# Side-chain recognition between a minibinder and a phage tail assembly protein

The target is a phage tail assembly protein from Chloroflexales.

Target sequence: MLQTEFAFTLPGGLIDASGNLIREGVIRRAVAFDEIEPLQDPRVHANGAYLGLLVLSRVITRLGPISPVSPQVIGSLFATDYLFLQDLYVRINEAGTSRIETECPTCGSHFALDLADPA

Starting minibinder: DRLWSAEEADRFLERAMRTAVEMKRRGASEEEIKRVAEEYIEEAKRHMPFKSEDLLRLFKQILENVDEYSEGQILFLFFLLKRLYRYSLAQ

Predicted starting complex, target first:
């Protein structure tokens, strides 16, 4: 069965209202609307950097007990965590038939993903 | 000027992305950033059908404001830009 949801652990994490450190979350593979609809958002027209926040808030389905995950929650992440999620998004959504081999720039792990196996 | 295939556009956008990262790394001046951005934008207009202003606006915003983004943000925004362009061709 093709995997469409992926568990992850943030390198740093965020602190909830009770002072708990949240590092665990779930991201899903994007569909075209997840990328198309945010492009039309007035906040993106004003500042292209908002595109990433809006796209990630659609596909990150949970951060610890937080669900749904708002753009404001994504925007409040430590920079290293935000970049980690951007990299993870790219890796799980890499299109085509090619195998993806990469090292996580945050954790240094080497791994390979084949997101679209032609065989 | 002929219109590019999706593959040719991907290679162009990849080159634009690498140029943006290079300018960010070496701290290119605002004047150089704007000049290089204009060159890429004009080339894109000649060869790529931008069916909506939103997509062209995103491309311009990234290139004209390279110094306002981290390298990771530039890479991520170009990943999205290439996919959005592909979606526009499928319609």
């Amino acid at each position: 069965m093709l995997q469409t949801e992926f568990a992850f652990t943030l390198p740093g994490g965020l602190i909830d209202a009770s002072g708990n450190l949240i590092r665990e979350g779930v991201i899903r593979r994007a569909v075209a609307f997840d990328e198309i609809e945010p492009l039309q958002d007035p906040r993106v027209h004003a500042n292209g950097a908002y595109l990433g926040l809006l796209v990630l808030s659609r596909v990150i389905t949970r951060l610890g007990p937080i669900s749904p995950v708002s753009p404001q929650v994504i925007g409040s992440l430590f920079a290293t965590d935000y970049l980690f999620l951007q990299d993870l998004y790219v890796r799980i959504n890499e299109a085509g038939t090619s195998r993806i081999e990469t090292e996580c720039p945050t954790c240094g792990s080497h791994f390979a993903l084949d997101l679209a196996d032609p065989a | 000027d002929r219109l590019w295939s999706a593959e040719e556009a991907d290679r162009f956008l990849e080159r634009a992305m690498r140029t943006a990262v290079e300018m960010k790394r070496r701290g290119a001046s605002e004047e150089e950033i704007k000049r290089v951005a204009e060159e890429y934008i004009e080339e894109a207009k000649r060869h790529m059908p931008f069916k909506s202003e939103d997509l062209l606006r995103l491309f311009k915003q990234i290139l004209e404001n390279v110094d306002e983004y981290s390298e990771g943000q530039i890479l991520f925004l170009f990943f999205l830009l290439k996919r959005l362009y592909r979606y526009s061709l499928a319609q």

Every structure and outcome described here is a computational prediction, not a measurement.

## Candidate 1

The binder receives D54→G + L80→I + Y87→K. Initially, D54 hydrogen-bonds to target H45, L80 rests against target E35, L51 and Y89, and Y87 covers target A32, E35 and I36.

With these replacements in place, the binder is predicted to underperform the starting design, which remains the current lead. K87 forms a salt bridge with target E35, but the new residues lose their hold on target H45, L51 and I36, which probably outweighs it.

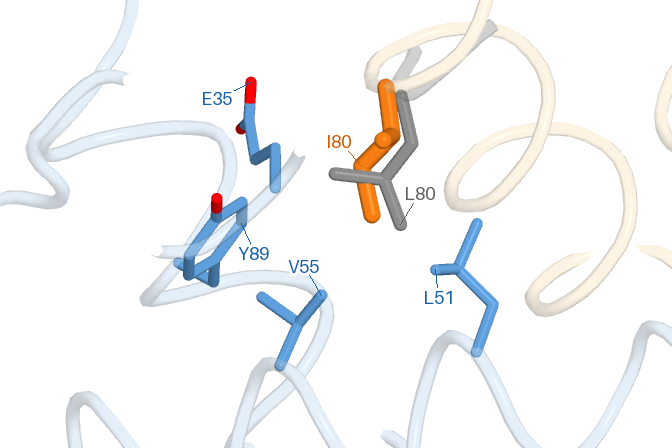
L80→I beside target E35, L51, V55 and Y89, with the old side chain gray, the new one orange and target residues blue. Dashes in these pictures mark polar contacts in a single prediction; the text counts only contacts that most of the models share.

## Candidate 2

In E14→L + K45→E + L84→A, only L84 starts at the interface, against target E35, I36 and L39.

Predicted affinity is neither clearly gained nor lost, so the lead stands. A84 only grazes the target, while the binder shifts and L14 meets target L115 and A116. New packing may offset the old.

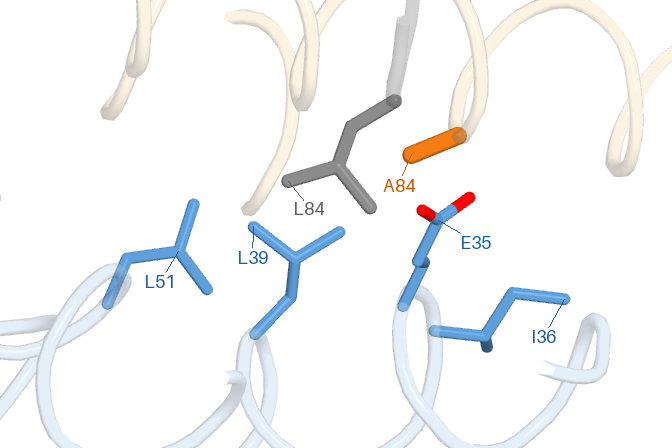
L84→A near target E35, I36, L39 and L51.

## Candidate 3

L55→I + L84→A pairs the same truncation with a change in helix 3, where L55 brushes target L39.

If you make both replacements, predicted binding goes up, and this becomes the current lead. Both new residues only skim target L39, but binder F76 now reaches target V90, and L80 reaches target V55. Helix 4 may sit better, though neither replacement can be credited alone.

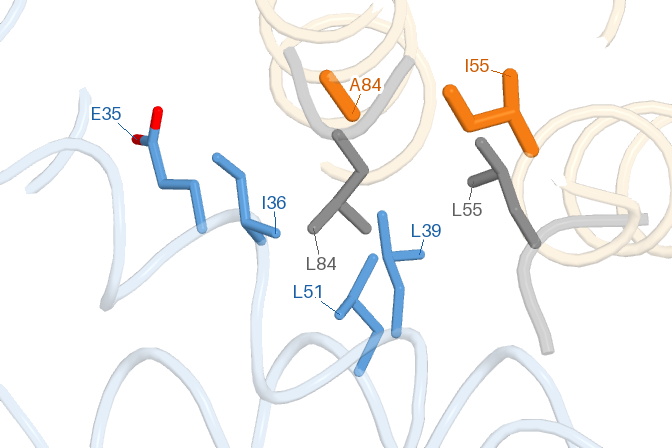
L55→I + L84→A near target E35, I36, L39 and L51.

## Candidate 4

E14→K + R83→M changes a residue without steady target contact and the helix 4 arginine that forms a salt bridge with target E35.

Modelled binding trails the lead's by a wide margin. Methionine still lies against target E35 but cannot pair with its charge, and binder Y87 loses its hydrogen bond there too. An unpartnered carboxylate is the likely cost.

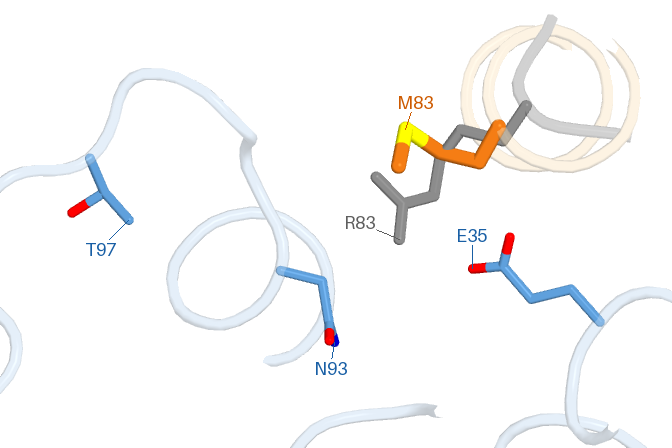
R83→M with target E35, N93 and T97.

## Candidate 5

Next comes D54→Y + L75→V + Y87→R. Binder D54 and Y87 hydrogen-bond to target H45 and E35 respectively, while L75 has no steady partner.

This combination greatly weakens predicted affinity. Y54 lies across target L39, Q40 and H45 without the hydrogen bond, and R87 trades ring packing against target E35 for a salt bridge. Added bulk and charge seem poor substitutes for the original fit.

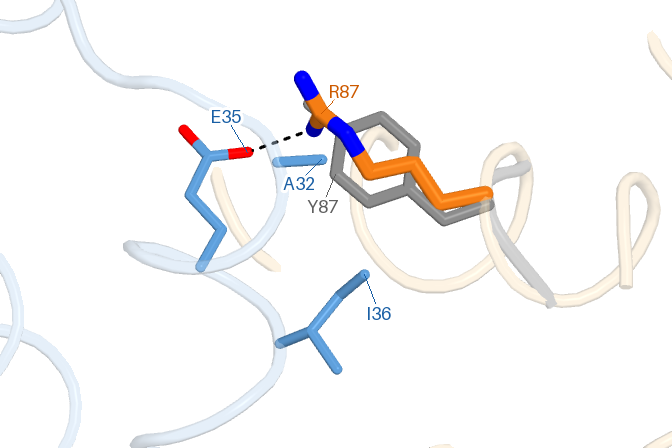
Y87→R with target A32, E35 and I36.

## Candidate 6

E31→A + K34→E + S52→N alters helix 2 and a loop, at positions lacking steady target contact.

With these in place, the binder is predicted to outperform the lead, and succeeds it. N52 lightly touches target L39, and binder D54 regains packing against target H45. These small changes do not clearly explain the gain.

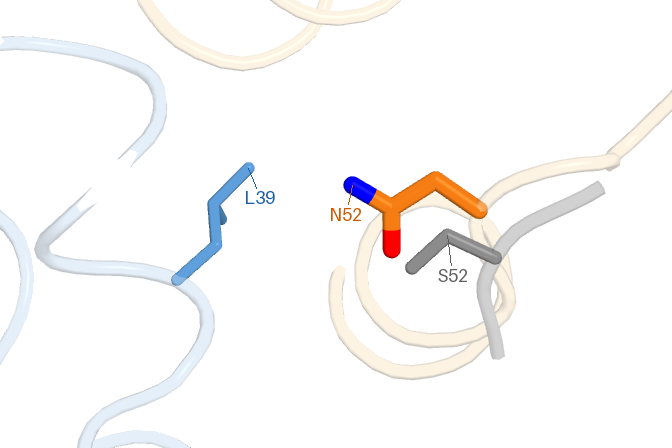
S52→N beside target L39.

## Candidate 7

In E39→S + Y69→F, binder E39 has no steady partner, and loop residue Y69 leans on target A49.

Computed affinity is essentially neither gained nor lost, and the lead is kept. F69 still meets target A49, suggesting that the ring suffices in this design.

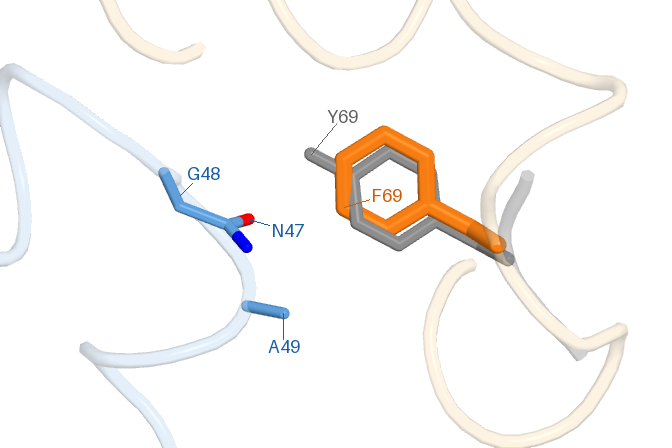
Y69→F with target N47, G48 and A49.

## Candidate 8

F76→V + L77→K + F79→V + A84→L remodels helix 4. Both phenylalanines contact target Y89 and V90, L77 meets target G48 and L51, and A84 grazes target L39.

If you make all four, predicted binding drops steeply, and no reliable bound arrangement emerges. Shrinking two aromatic side chains and placing a charge beside a leucine plausibly dismantles the hydrophobic face.

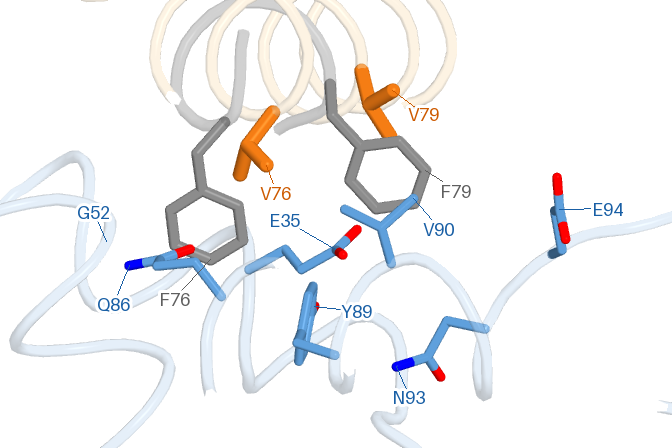
F76→V + F79→V amid target residues including G52, Q86, Y89 and V90.

## Candidate 9

The replacements are P49→D + E53→P + Q61→D + Q73→V. Binder Q61 hydrogen-bonds to the backbone of target V44, H45 and G48, Q73 skims target A49, Y82 and Q86, and the other two lack steady contacts.

Predicted binding surpasses the lead's, and all four are carried forward. V73 settles against target A49, D61 keeps only the bond to target G48, and binder Y69 now also bonds to that backbone. A snugger fit here may help, as may proline near the start of helix 3, but their effects cannot be separated.

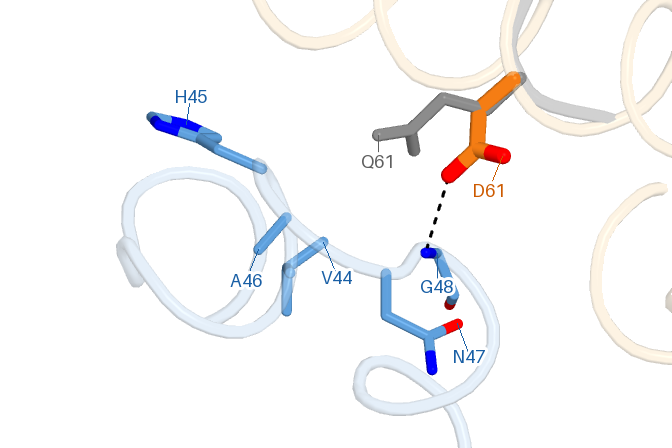
Q61→D beside target V44 through G48.

## Candidate 10

The binder takes Y69→F + F79→Q + L80→F + R83→L. Y69 hydrogen-bonds to target N47 and G48, F79 and L80 both contact target Y89, and R83 pairs with target E35.

The set sharply weakens predicted affinity. Those hydrogen bonds, both contacts with target Y89 and the salt bridge disappear, although F80 reaches target L39. Several losses probably add up.

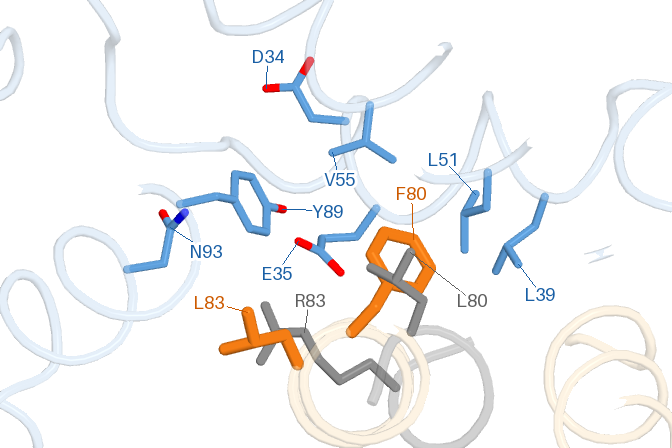
L80→F + R83→L amid target residues including E35, L39, L51 and Y89.

## Candidate 11

In N52→I + R57→N + R83→H, the outgoing residues respectively brush target L39, hydrogen-bond to target H45 and pair with target E35.

So altered, the binder is expected to underperform the lead. I52 gains target I36, but N57 lets go of the target, and H83 offers target E35 a hydrogen bond instead of a salt bridge. Mostly neutral histidine is probably an incomplete substitute for arginine.

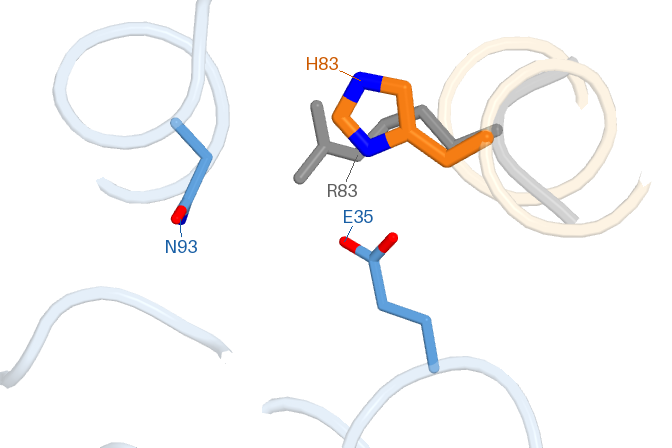
R83→H with target E35 and N93.

## Candidate 12

D54→F + V73→R + L77→R + L80→I replaces the aspartate bonded to target H45 and three aliphatic residues that together cover target A49, L51 and V55.

As a result, much predicted affinity is lost. F54 cannot keep the hydrogen bond, and the other three give up that nonpolar packing, although R77 bonds to the backbone of target G48. Charged side chains appear ill suited to this patch.

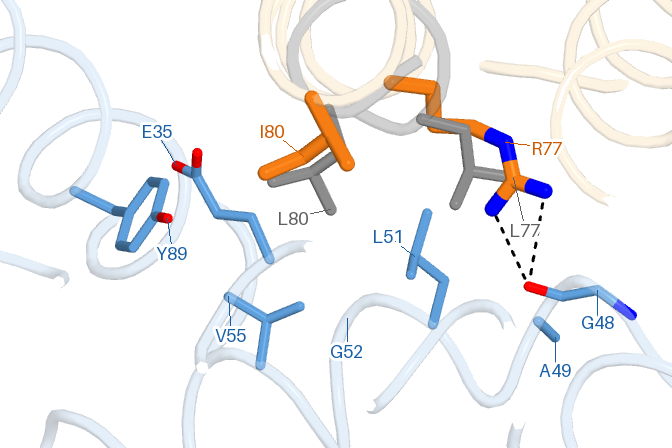
L77→R + L80→I amid target residues including G48, A49, L51 and V55.

## Candidate 13

N52→D + R83→G revisits the light contact with target L39 and the salt bridge to target E35.

If you make this pair, modelled binding goes down. D52 has no steady contact, G83 scarcely reaches target E35, and binder Y87 loses its hydrogen bond there. Again, the glutamate seems to need its partners.

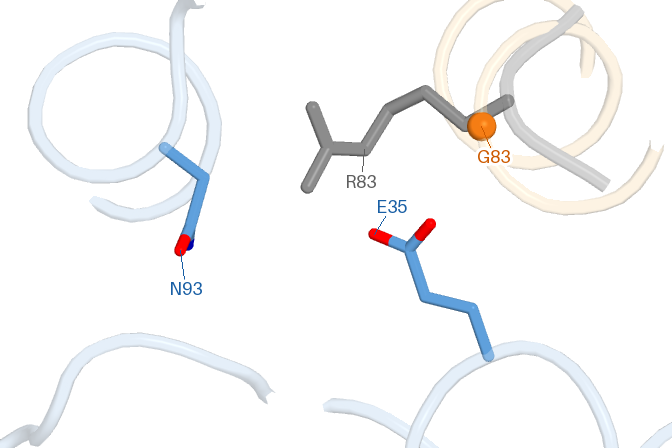
R83→G with target E35 and N93.

## Candidate 14

E30→K + L75→K changes two binder residues without steady target contacts.

Predicted binding resembles that of the lead, which is retained. Neither lysine engages the target, probably explaining why the charges are tolerated.

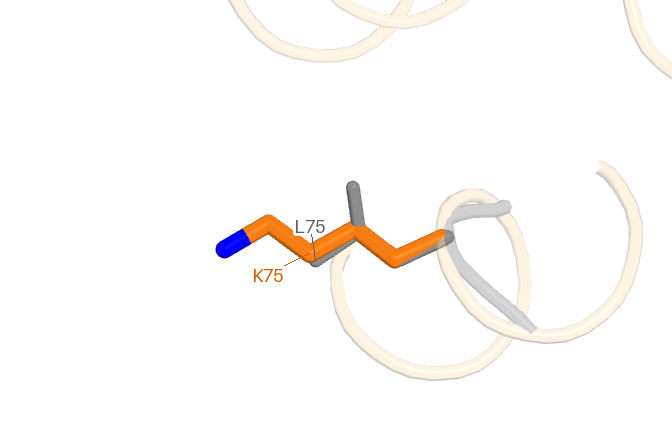
L75→K, with no target residue near enough to draw.

## Candidate 15

In L58→E + Y69→F + L77→I, both leucines contact target L51, while Y69 hydrogen-bonds to target N47 and G48.

These replacements severely weaken predicted affinity and leave the binder's placement uncertain. A carboxylate beside target L51 is a plausible cause. The hydroxyl of binder Y69, apparently dispensable in candidate 7, has since acquired partners and may also matter.

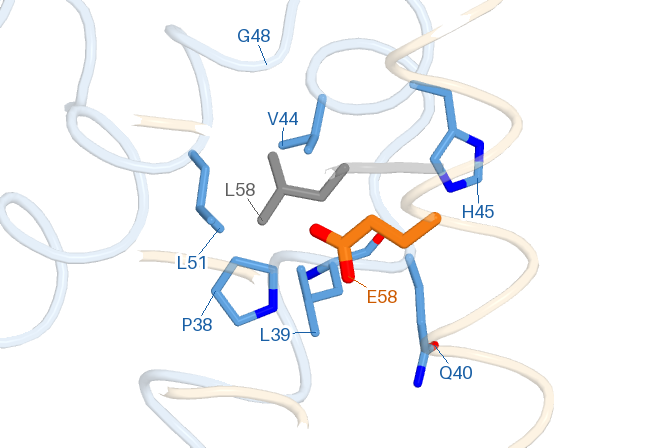
L58→E, laid onto the earlier design's pose, near target residues including L39, H45, G48 and L51.

## Candidate 16

F76→I + L80→K changes the middle of helix 4. F76 spans target G52, L56, Q86, Y89 and V90, and L80 meets target E35, L51, V55 and Y89.

Computed binding falls far behind the lead's, with no dependable bound structure. Isoleucine probably cannot fill the ring's space, and lysine would bring charge into a largely nonpolar site.

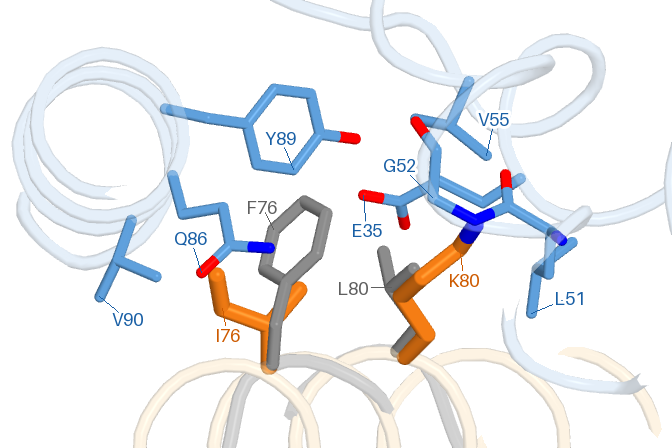
F76→I + L80→K, laid onto the earlier design's pose, near target residues including L51, V55, Y89 and V90.

## What the target wants

The best design is candidate 9, predicted to bind far better than the start. It accumulates E31→A + K34→E + P49→D + S52→N + E53→P + L55→I + Q61→D + Q73→V + L84→A.

Final sequence: DRLWSAEEADRFLERAMRTAVEMKRRGASEAEIERVAEEYIEEAKRHMDFKNPDILRLFKDILENVDEYSEGVILFLFFLLKRAYRYSLAQ

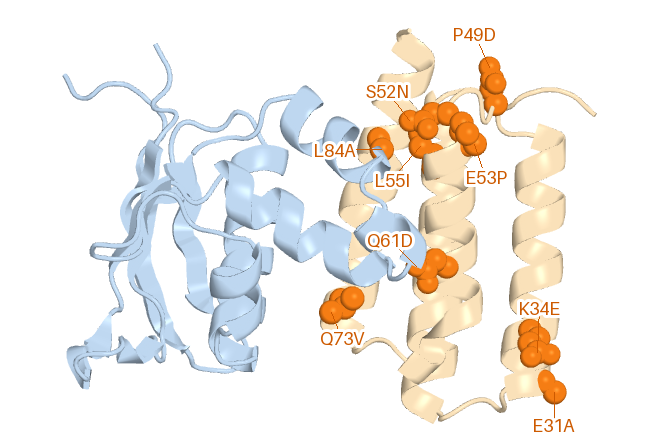
The final complex, with the target pale blue, the binder pale orange and side chains that differ from the start as orange spheres.

The predictions favor a hydrophobic binder face, with aromatic F76 and F79 against target Y89 and V90, leucines 58, 77 and 80 around target L51, and V73 on target A49. Alanine suffices at binder position 84.

Around that face, they favor specific polar partners: binder R83 and Y87 for target E35, binder D54 and R57 for target H45, and binder D61 and Y69 for the backbone of target G48. Every candidate that replaces R83 fares worse.

Because replacements come in groups, individual roles remain inferences. Still, the predictions argue against shrinking the phenylalanines, putting charge at binder positions 58, 77 or 80, and giving up the salt bridge to target E35. The predicted gains come from keeping these anchors and adjusting the residues around them.